Reading the contacts between a minibinder and a DUF1801 protein

A phenylalanine sits in a loop on the surface of our target, a DUF1801 domain-containing protein from Actinomycetes. With nearby tyrosines and methionines it forms a greasy patch, flanked by positively charged lysines and arginines.

The target sequence, which may be one domain of the protein, is: MGTVDDYLAGLEPADADLVGRIYAVARTVAPQAEQGTSYGMPALLFRGKGLLAVMRARKHIGVYPFSAAAVEAVADRLTGIDHAKGTIRLPPDQPIDEELVRALVTARLAQIDGR

The starting design, a 64-residue minibinder, is: QSELERLEEFLYDLADEIAQREKREYVRRNPGATEQDAEDAYNRVYAALSFRAEEILEELEDQQ

Predicted complex (target, then binder):
């Protein structure tokens, strides 16, 4: 069983649904991504690099594309959404903006592929 | 600047410092590493420490 799958299994059902949906959308963009860890965080990896980690914090859902540039690439979709260098903090009680997730993962994937 | 804001700044500065150290160590151990490989090493640490920092800050915020 994979690291992301194990993490989701330990979450409360509503959290597992939200976080799991983010990972599901990410995998549609990067179907060959593998589950792994990044310093103890479960994560999707692609070609040995961090693609995306999604973690349920106490007051938000942390989204970590392992790239400040990837966050900047989607900044126009982050109006009213808390974010910082390399981090997006989503509200834990709202539906997932799936287009934001697709755009973020697309940007990170292109960065990994485009060297 | 509040106590929580000072702590937040400290935790993120520390995360950056540790991530930069890990990046330097990765490059030292892997002389053929590309710039992207080195940045990946940095970002893996920084993301993990950022998550831990937010957990700490949010817990302390609730105690106020």
């Amino acid at each position: 069983m994979g690291t992301v799958d194990d993490y989701l299994a330990g979450l409360e059902p509503a959290d597992a649904d939200l976080v799991g949906r983010i990972y599901a959308v990410a995998r549609t963009v990067a179907p060959q991504a593998e589950q792994g860890t990044s310093y103890g965080m479960p994560a999707l990896l692609f070609r040995g690099k961090g693609l995306l980690a999604v973690m349920r914090a106490r007051k938000h859902i942390g989204v970590y594309p392992f790239s400040a540039a990837a966050v900047e690439a989607v900044a126009d979709r982050l109006t009213g959404i808390d974010h910082a260098k390399g981090t997006i903090r989503l509200p834990p009680d709202q539906p997932i903006d799936e287009e934001l997730v697709r755009a973020l993962v697309t940007a990170r994937l292109a960065q990994i592929d485009g060297r | 600047q509040s106590e929580l804001e000072r702590l937040e700044e400290f935790l993120y500065d520390l995360a950056d410092e540790i991530a930069q150290r890990e990046k330097r160590e990765y490059v030292r151990r892997n002389p053929g590493a590309t710039e992207q490989d080195a940045e990946d090493a940095y970002n893996r640490v920084y993301a993990a420490l950022s998550f831990r920092a937010e957990e700490i800050l949010e817990e302390l915020e609730d105690q106020q």

Every structure and binding effect here is computed, and none is measured.

That phenylalanine is the target's F66. The binder lays its second helix across the site, with N43, R44 and A47 against F66, and all the mutations below fall in this helix. Each round changes the incumbent, the best design so far, and is compared with it.

Round 1 is A47I, and our model estimates that it sharply diminishes binding. The binder's alanine nestles against the target's Y64 and F66, whereas the isoleucine variant cannot be placed reliably. Aromatic rings usually welcome a hydrophobic neighbor, so the likely problem is room: isoleucine may prop the helix off the surface.

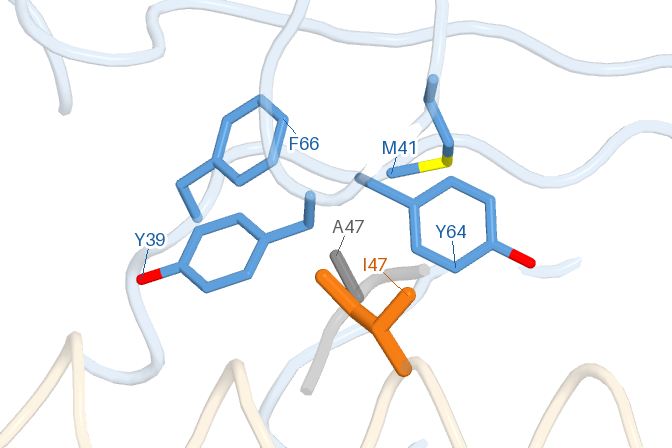
A47I beside the target's Y39, M41, Y64 and F66, with the old side chain gray, the new one orange and target residues blue. Throughout, dashed lines are the polar contacts of just the one model drawn; some don't hold up in repeat predictions, and the text doesn't count them.

Round 2, Y46E, makes the binder much worse at its predicted job of binding. The tyrosine only grazes the target's K85, and with glutamate there is no trustworthy model of the complex. An acid near a lysine sounds attractive, and so faint a starting contact does not explain the loss.

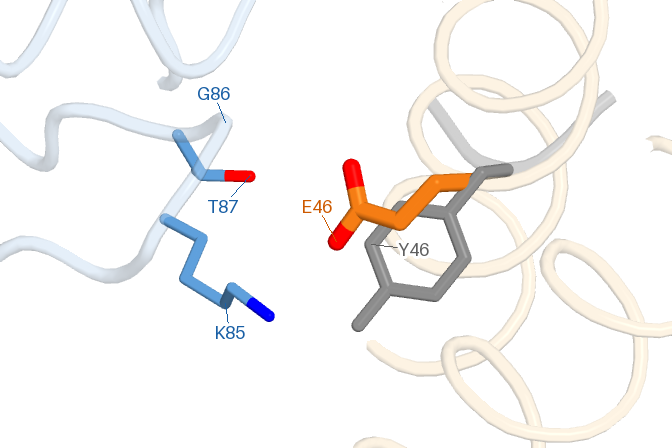
Y46E with the target's K85, G86 and T87.

Round 3 tries A47R, probably a far worse binder. Alanine's fit against the target's Y64 and F66 again gives way to an uncertain placement. Arginine is long and charged, but it shares extra bulk with isoleucine, which points to size as the common problem.

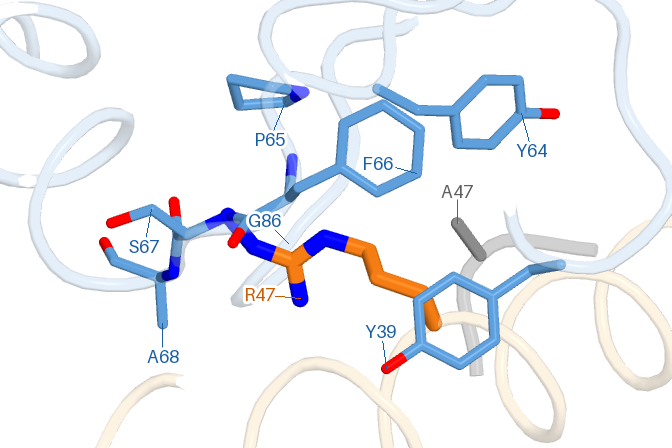
A47R among the target's Y39, Y64, F66, S67 and neighbors.

In round 4, predicted affinity after Q36A is about unchanged. The binder's glutamine lies against the target's K49 and hydrogen-bonds to the backbone of Q111, while alanine keeps no lasting contact. Those interactions apparently contribute little, as is common for polar contacts that water can replace. The incumbent stays.

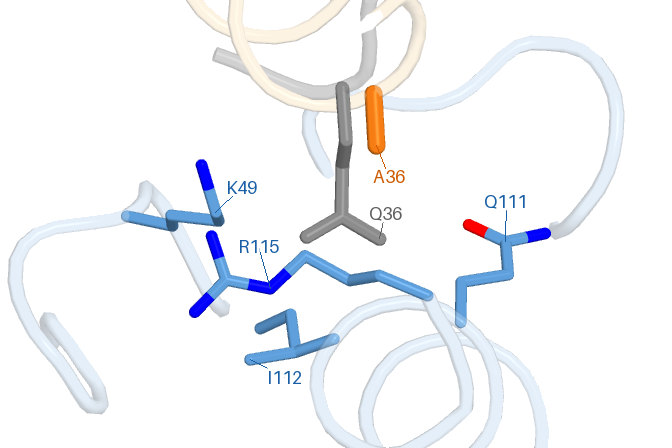
Q36A near the target's K49, Q111, I112 and R115.

Round 5 sets D40P against the incumbent, and it is predicted to be far weaker. The binder's aspartate touches the target's K49, hydrogen-bonds to the backbone of G50 and forms a salt bridge with R108. The proline variant has no dependable binding position. Proline both removes the acid and tends to kink helices, so this round cannot separate the two effects.

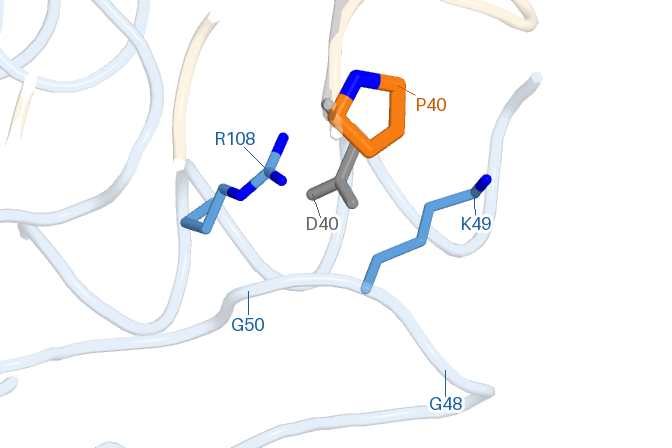
D40P laid onto the earlier design's pose, with the target's G48, K49, G50 and R108.

For round 6, the model estimates that F51Y leaves binding much as it was. The binder's phenylalanine rests on the target's M41, M55, A57 and Y64. Tyrosine keeps the methionines but meets the target's Y7 and P42 as the binder shifts. The binder's E8 gains salt bridges to the target's R58 and K59, while its D37 and D40 lose their hold on K49. Gains and losses seem to cancel, and the mutation is not kept.

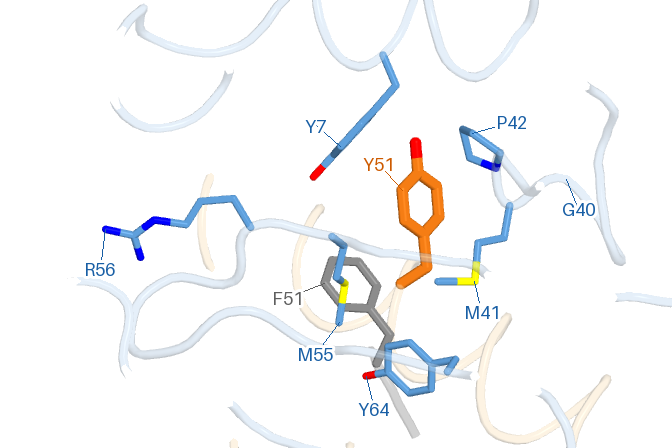
F51Y with the target's Y7, M41, P42, M55, Y64 and neighbors.

With D62R in round 7, the binder is expected to bind about as before. Aspartate forms salt bridges with the target's R58 and K59, whereas arginine finds no stable partner. The binder moves, losing contacts at the target's K49 and Q111 but pairing its own E8 with R58. That substitute acid may be why a charge reversal is tolerated. The incumbent holds.

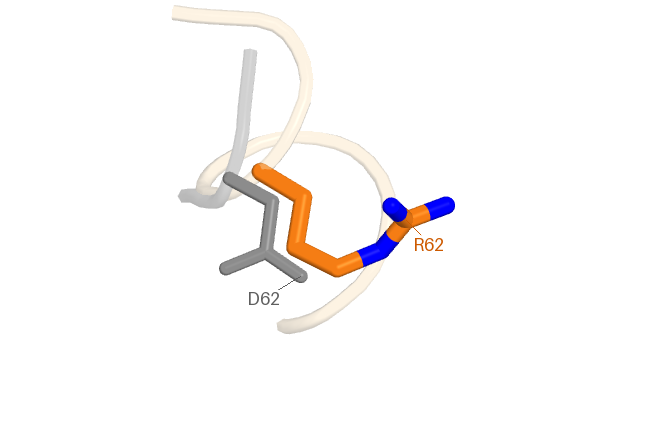
D62R with the old binder laid onto the new pose, and no target residue close enough to draw.

Round 8 brings E59S, probably a neutral change. Glutamate and serine both just brush the target's R58. The acid forms no salt bridge here, so there is presumably little to lose, and the incumbent stands.

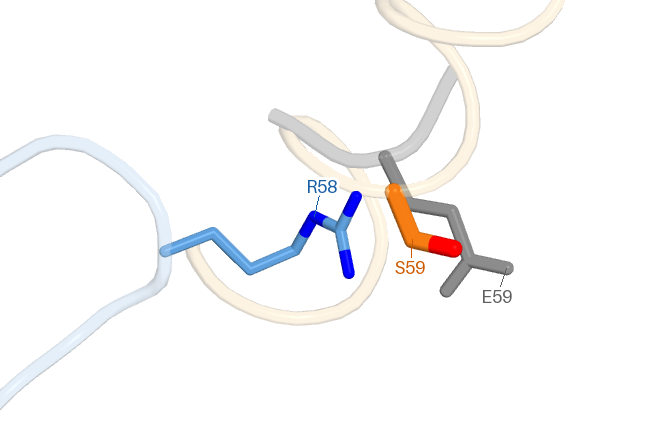
E59S next to the target's R58.

In round 9, predicted affinity after E61K is greatly reduced. The binder's glutamate makes a salt bridge with the target's K59, and the lysine variant does not settle convincingly on the target. Losing that pair and putting like charges face to face is a plausible cause.

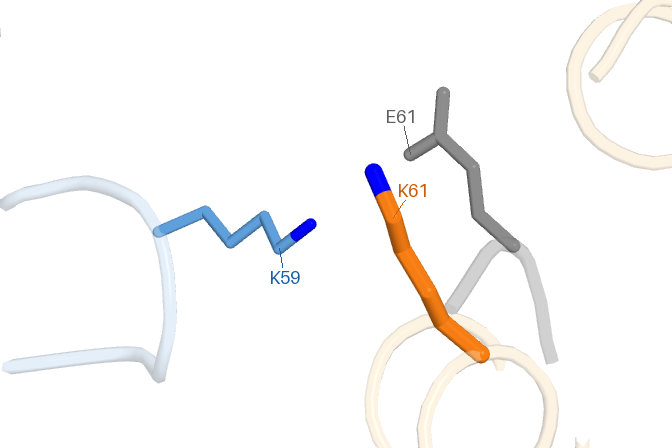
E61K next to the target's K59.

Round 10 compares A47V with the incumbent, and the prediction is much weaker binding. Alanine's contact with the target's Y64 and F66 is once more replaced by an unreliable model. Valine is only modestly larger, though its branched shape also suits helices less well. Together with isoleucine and arginine, it suggests there is very little space here.

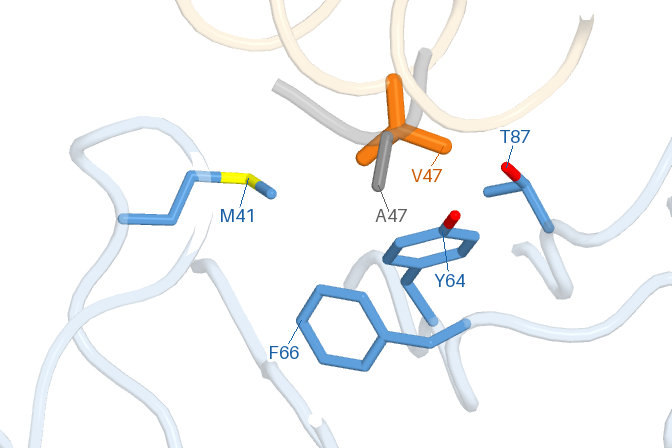
A47V with the target's M41, Y64, F66 and T87.

In round 11, our model estimates that E58Y hardly changes binding. The binder's glutamate lies along the target's R58 and K59, hydrogen-bonding to their backbone and to H60. Tyrosine only leans on R58. The binder shifts and loses contacts at K49 and Q111, while its E8 pairs with R58 and K59, perhaps in compensation. The mutation is left behind.

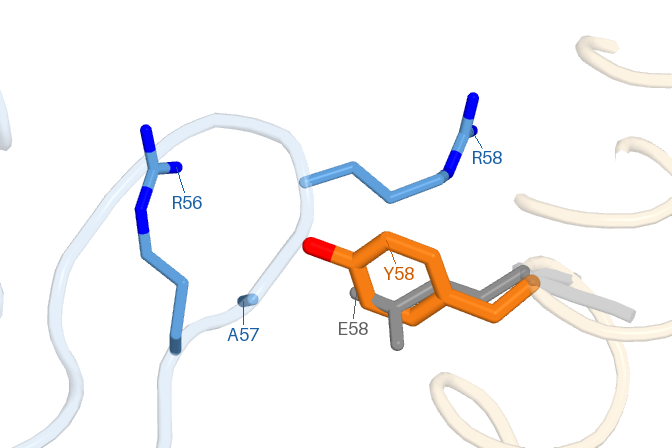
E58Y with the old binder laid onto the new pose, beside the target's R56, A57 and R58.

Round 12, D40Q, is predicted to make the binder bind far worse. Aspartate's contacts with the target's K49, G50 and R108 give way to a complex the model cannot pin down. Glutamine is comfortable in helices and can hydrogen-bond, so proline's kink is probably not the whole story at this position. The short, negatively charged side chain itself seems to matter.

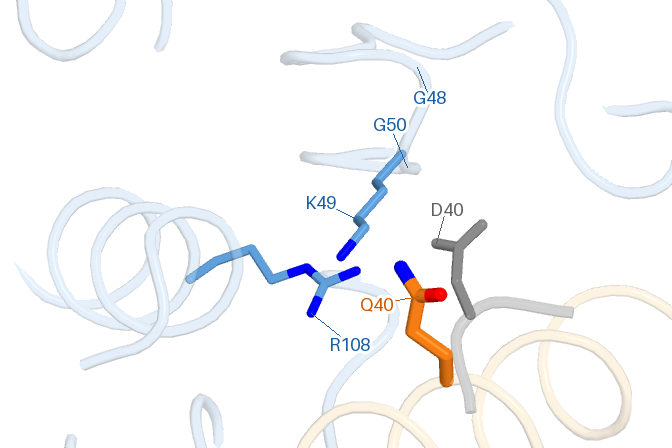
D40Q with the target's G48, K49, G50 and R108.

Round 13 tests R44N, probably a worse binder. The binder's arginine stretches over the target's Y39 and F66 and hydrogen-bonds to the backbone of G48. Asparagine manages only a hydrogen bond to S38, and the binder's Q36 loses its bond to Q111. The shorter side chain likely cannot cover the aromatic rings as arginine does.

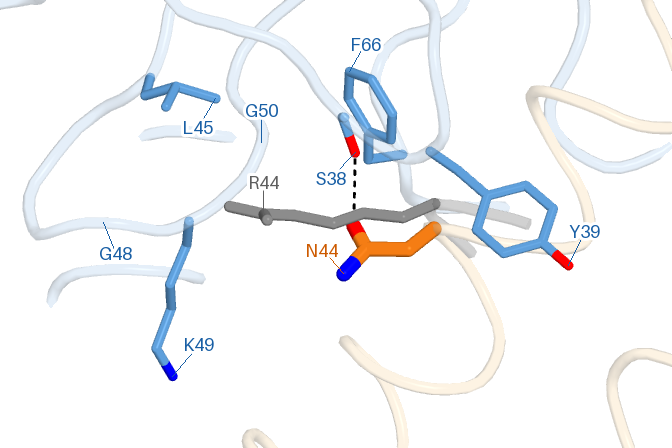
R44N with the target's S38, Y39, G48, F66 and neighbors.

In round 14, computed affinity after E61L is reduced. The salt bridge to the target's K59 is gone, and leucine rests against R58 instead. The binder shifts, gaining contacts with the target's P42, M55 and A57 but losing others at K49, K85 and Q111. Leucine costs less than lysine did, which fits a position that prefers an acid and suffers most from a positive charge.

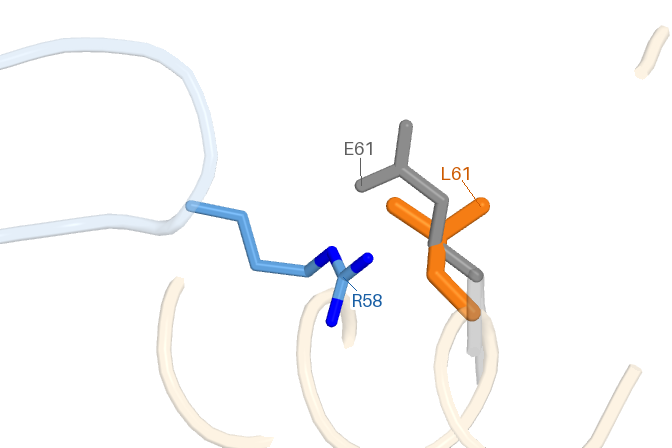
E61L with the old binder laid onto the new pose, beside the target's R58.

Round 15 puts Q36E against the incumbent, and it is predicted to be stronger. Glutamine's contact with the target's K49 and backbone hydrogen bond to Q111 become light touches, so direct contacts do not explain the gain. Charge may, since the target's K49 and R108 make this region positive. That would also fit uncharged alanine making no difference. Q36E becomes the incumbent.

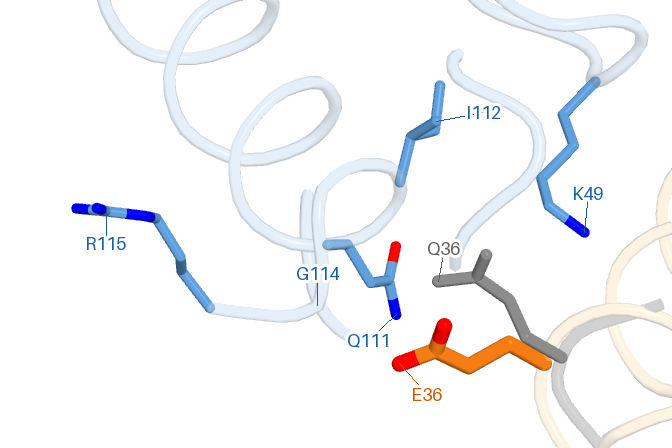
Q36E near the target's K49, Q111, I112, G114 and R115.

Round 16 adds E55P, which the model estimates greatly diminishes binding. The binder's glutamate only skims the target's R56 and A57, yet the proline variant has no credible docked position. With so little contact to lose, the likely cause is distortion of the helix that carries the interface. The Q36E design remains the incumbent.

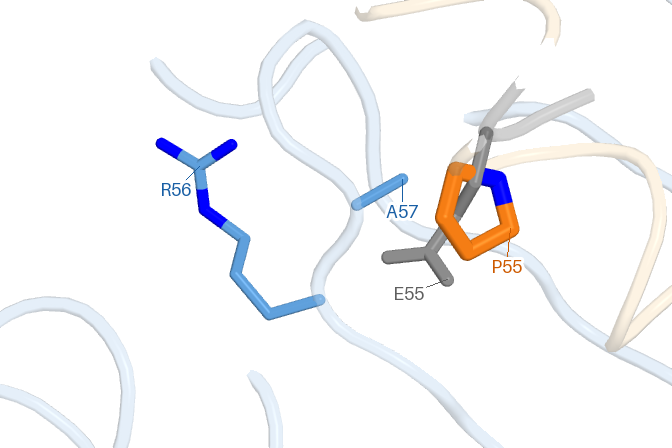
E55P beside the target's R56 and A57.

Round 17 adds N43H to the incumbent, and the binder is expected to bind better. Asparagine touches the target's F66 and hydrogen-bonds to its backbone. Histidine keeps touching F66, extends to S67, A68 and K85, and hydrogen-bonds to the backbone of A68. The binder's R44 also gains a backbone hydrogen bond to the target's S38. The ring probably helps by covering more surface while still offering a polar partner. N43H is carried forward.

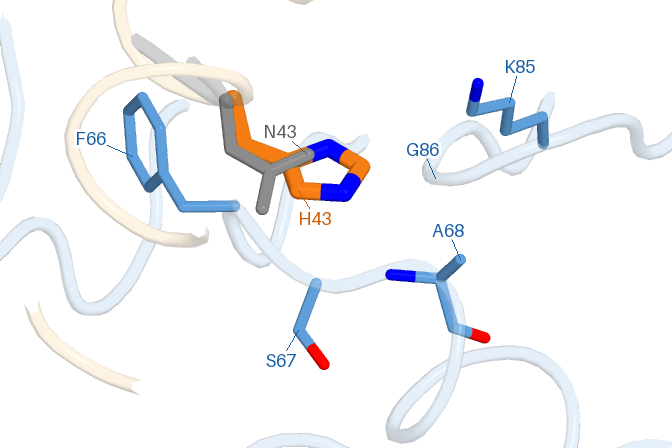
N43H with the target's F66, S67, A68, K85 and G86.

The best design overall is Q36E/N43H, predicted to bind far better than the start, with a confidently modelled interface. In this model the binder's E36 forms a salt bridge with the target's R108, supporting the charge explanation, and its D16, in the first helix, pairs with the target's K85.

The final sequence is: QSELERLEEFLYDLADEIAQREKREYVRRNPGATEEDAEDAYHRVYAALSFRAEEILEELEDQQ

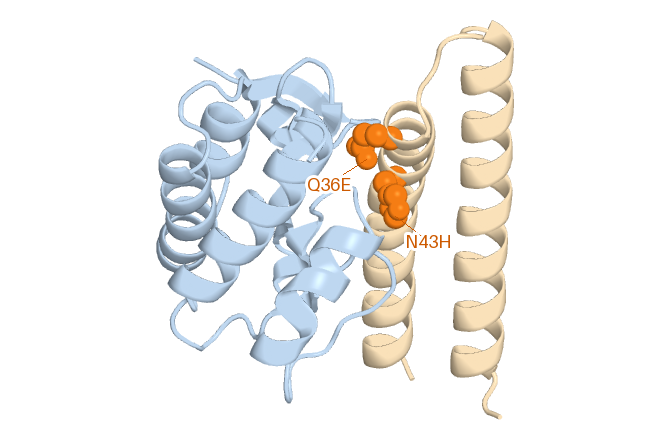
The whole final complex, with the target pale blue, the binder pale orange and the side chains changed from the start as orange spheres.

For this target, the predictions favor an unbroken helix with a close-fitting middle and acids toward both ends. In the middle, they favor a small alanine at binder position 47 against the target's Y64 and F66, a long arginine at 44 across Y39 and F66, and histidine at 43 along F66, S67 and A68. Position 51 accepts phenylalanine or tyrosine over the target's methionines, and tyrosine is preferred to glutamate at 46.

At one end, they favor aspartate at binder position 40 and glutamate at 36, facing the target's K49 and R108. At the other, they favor glutamate at 61, paired with the target's K59. Binder positions 58, 59 and 62 each tolerate the substitution tried, although at 58 and 62 the binder shifts. The changes to avoid, by these predictions, are extra bulk at 47, a short side chain at 44, loss of the acid at 40 or 61, and proline within the binding helix.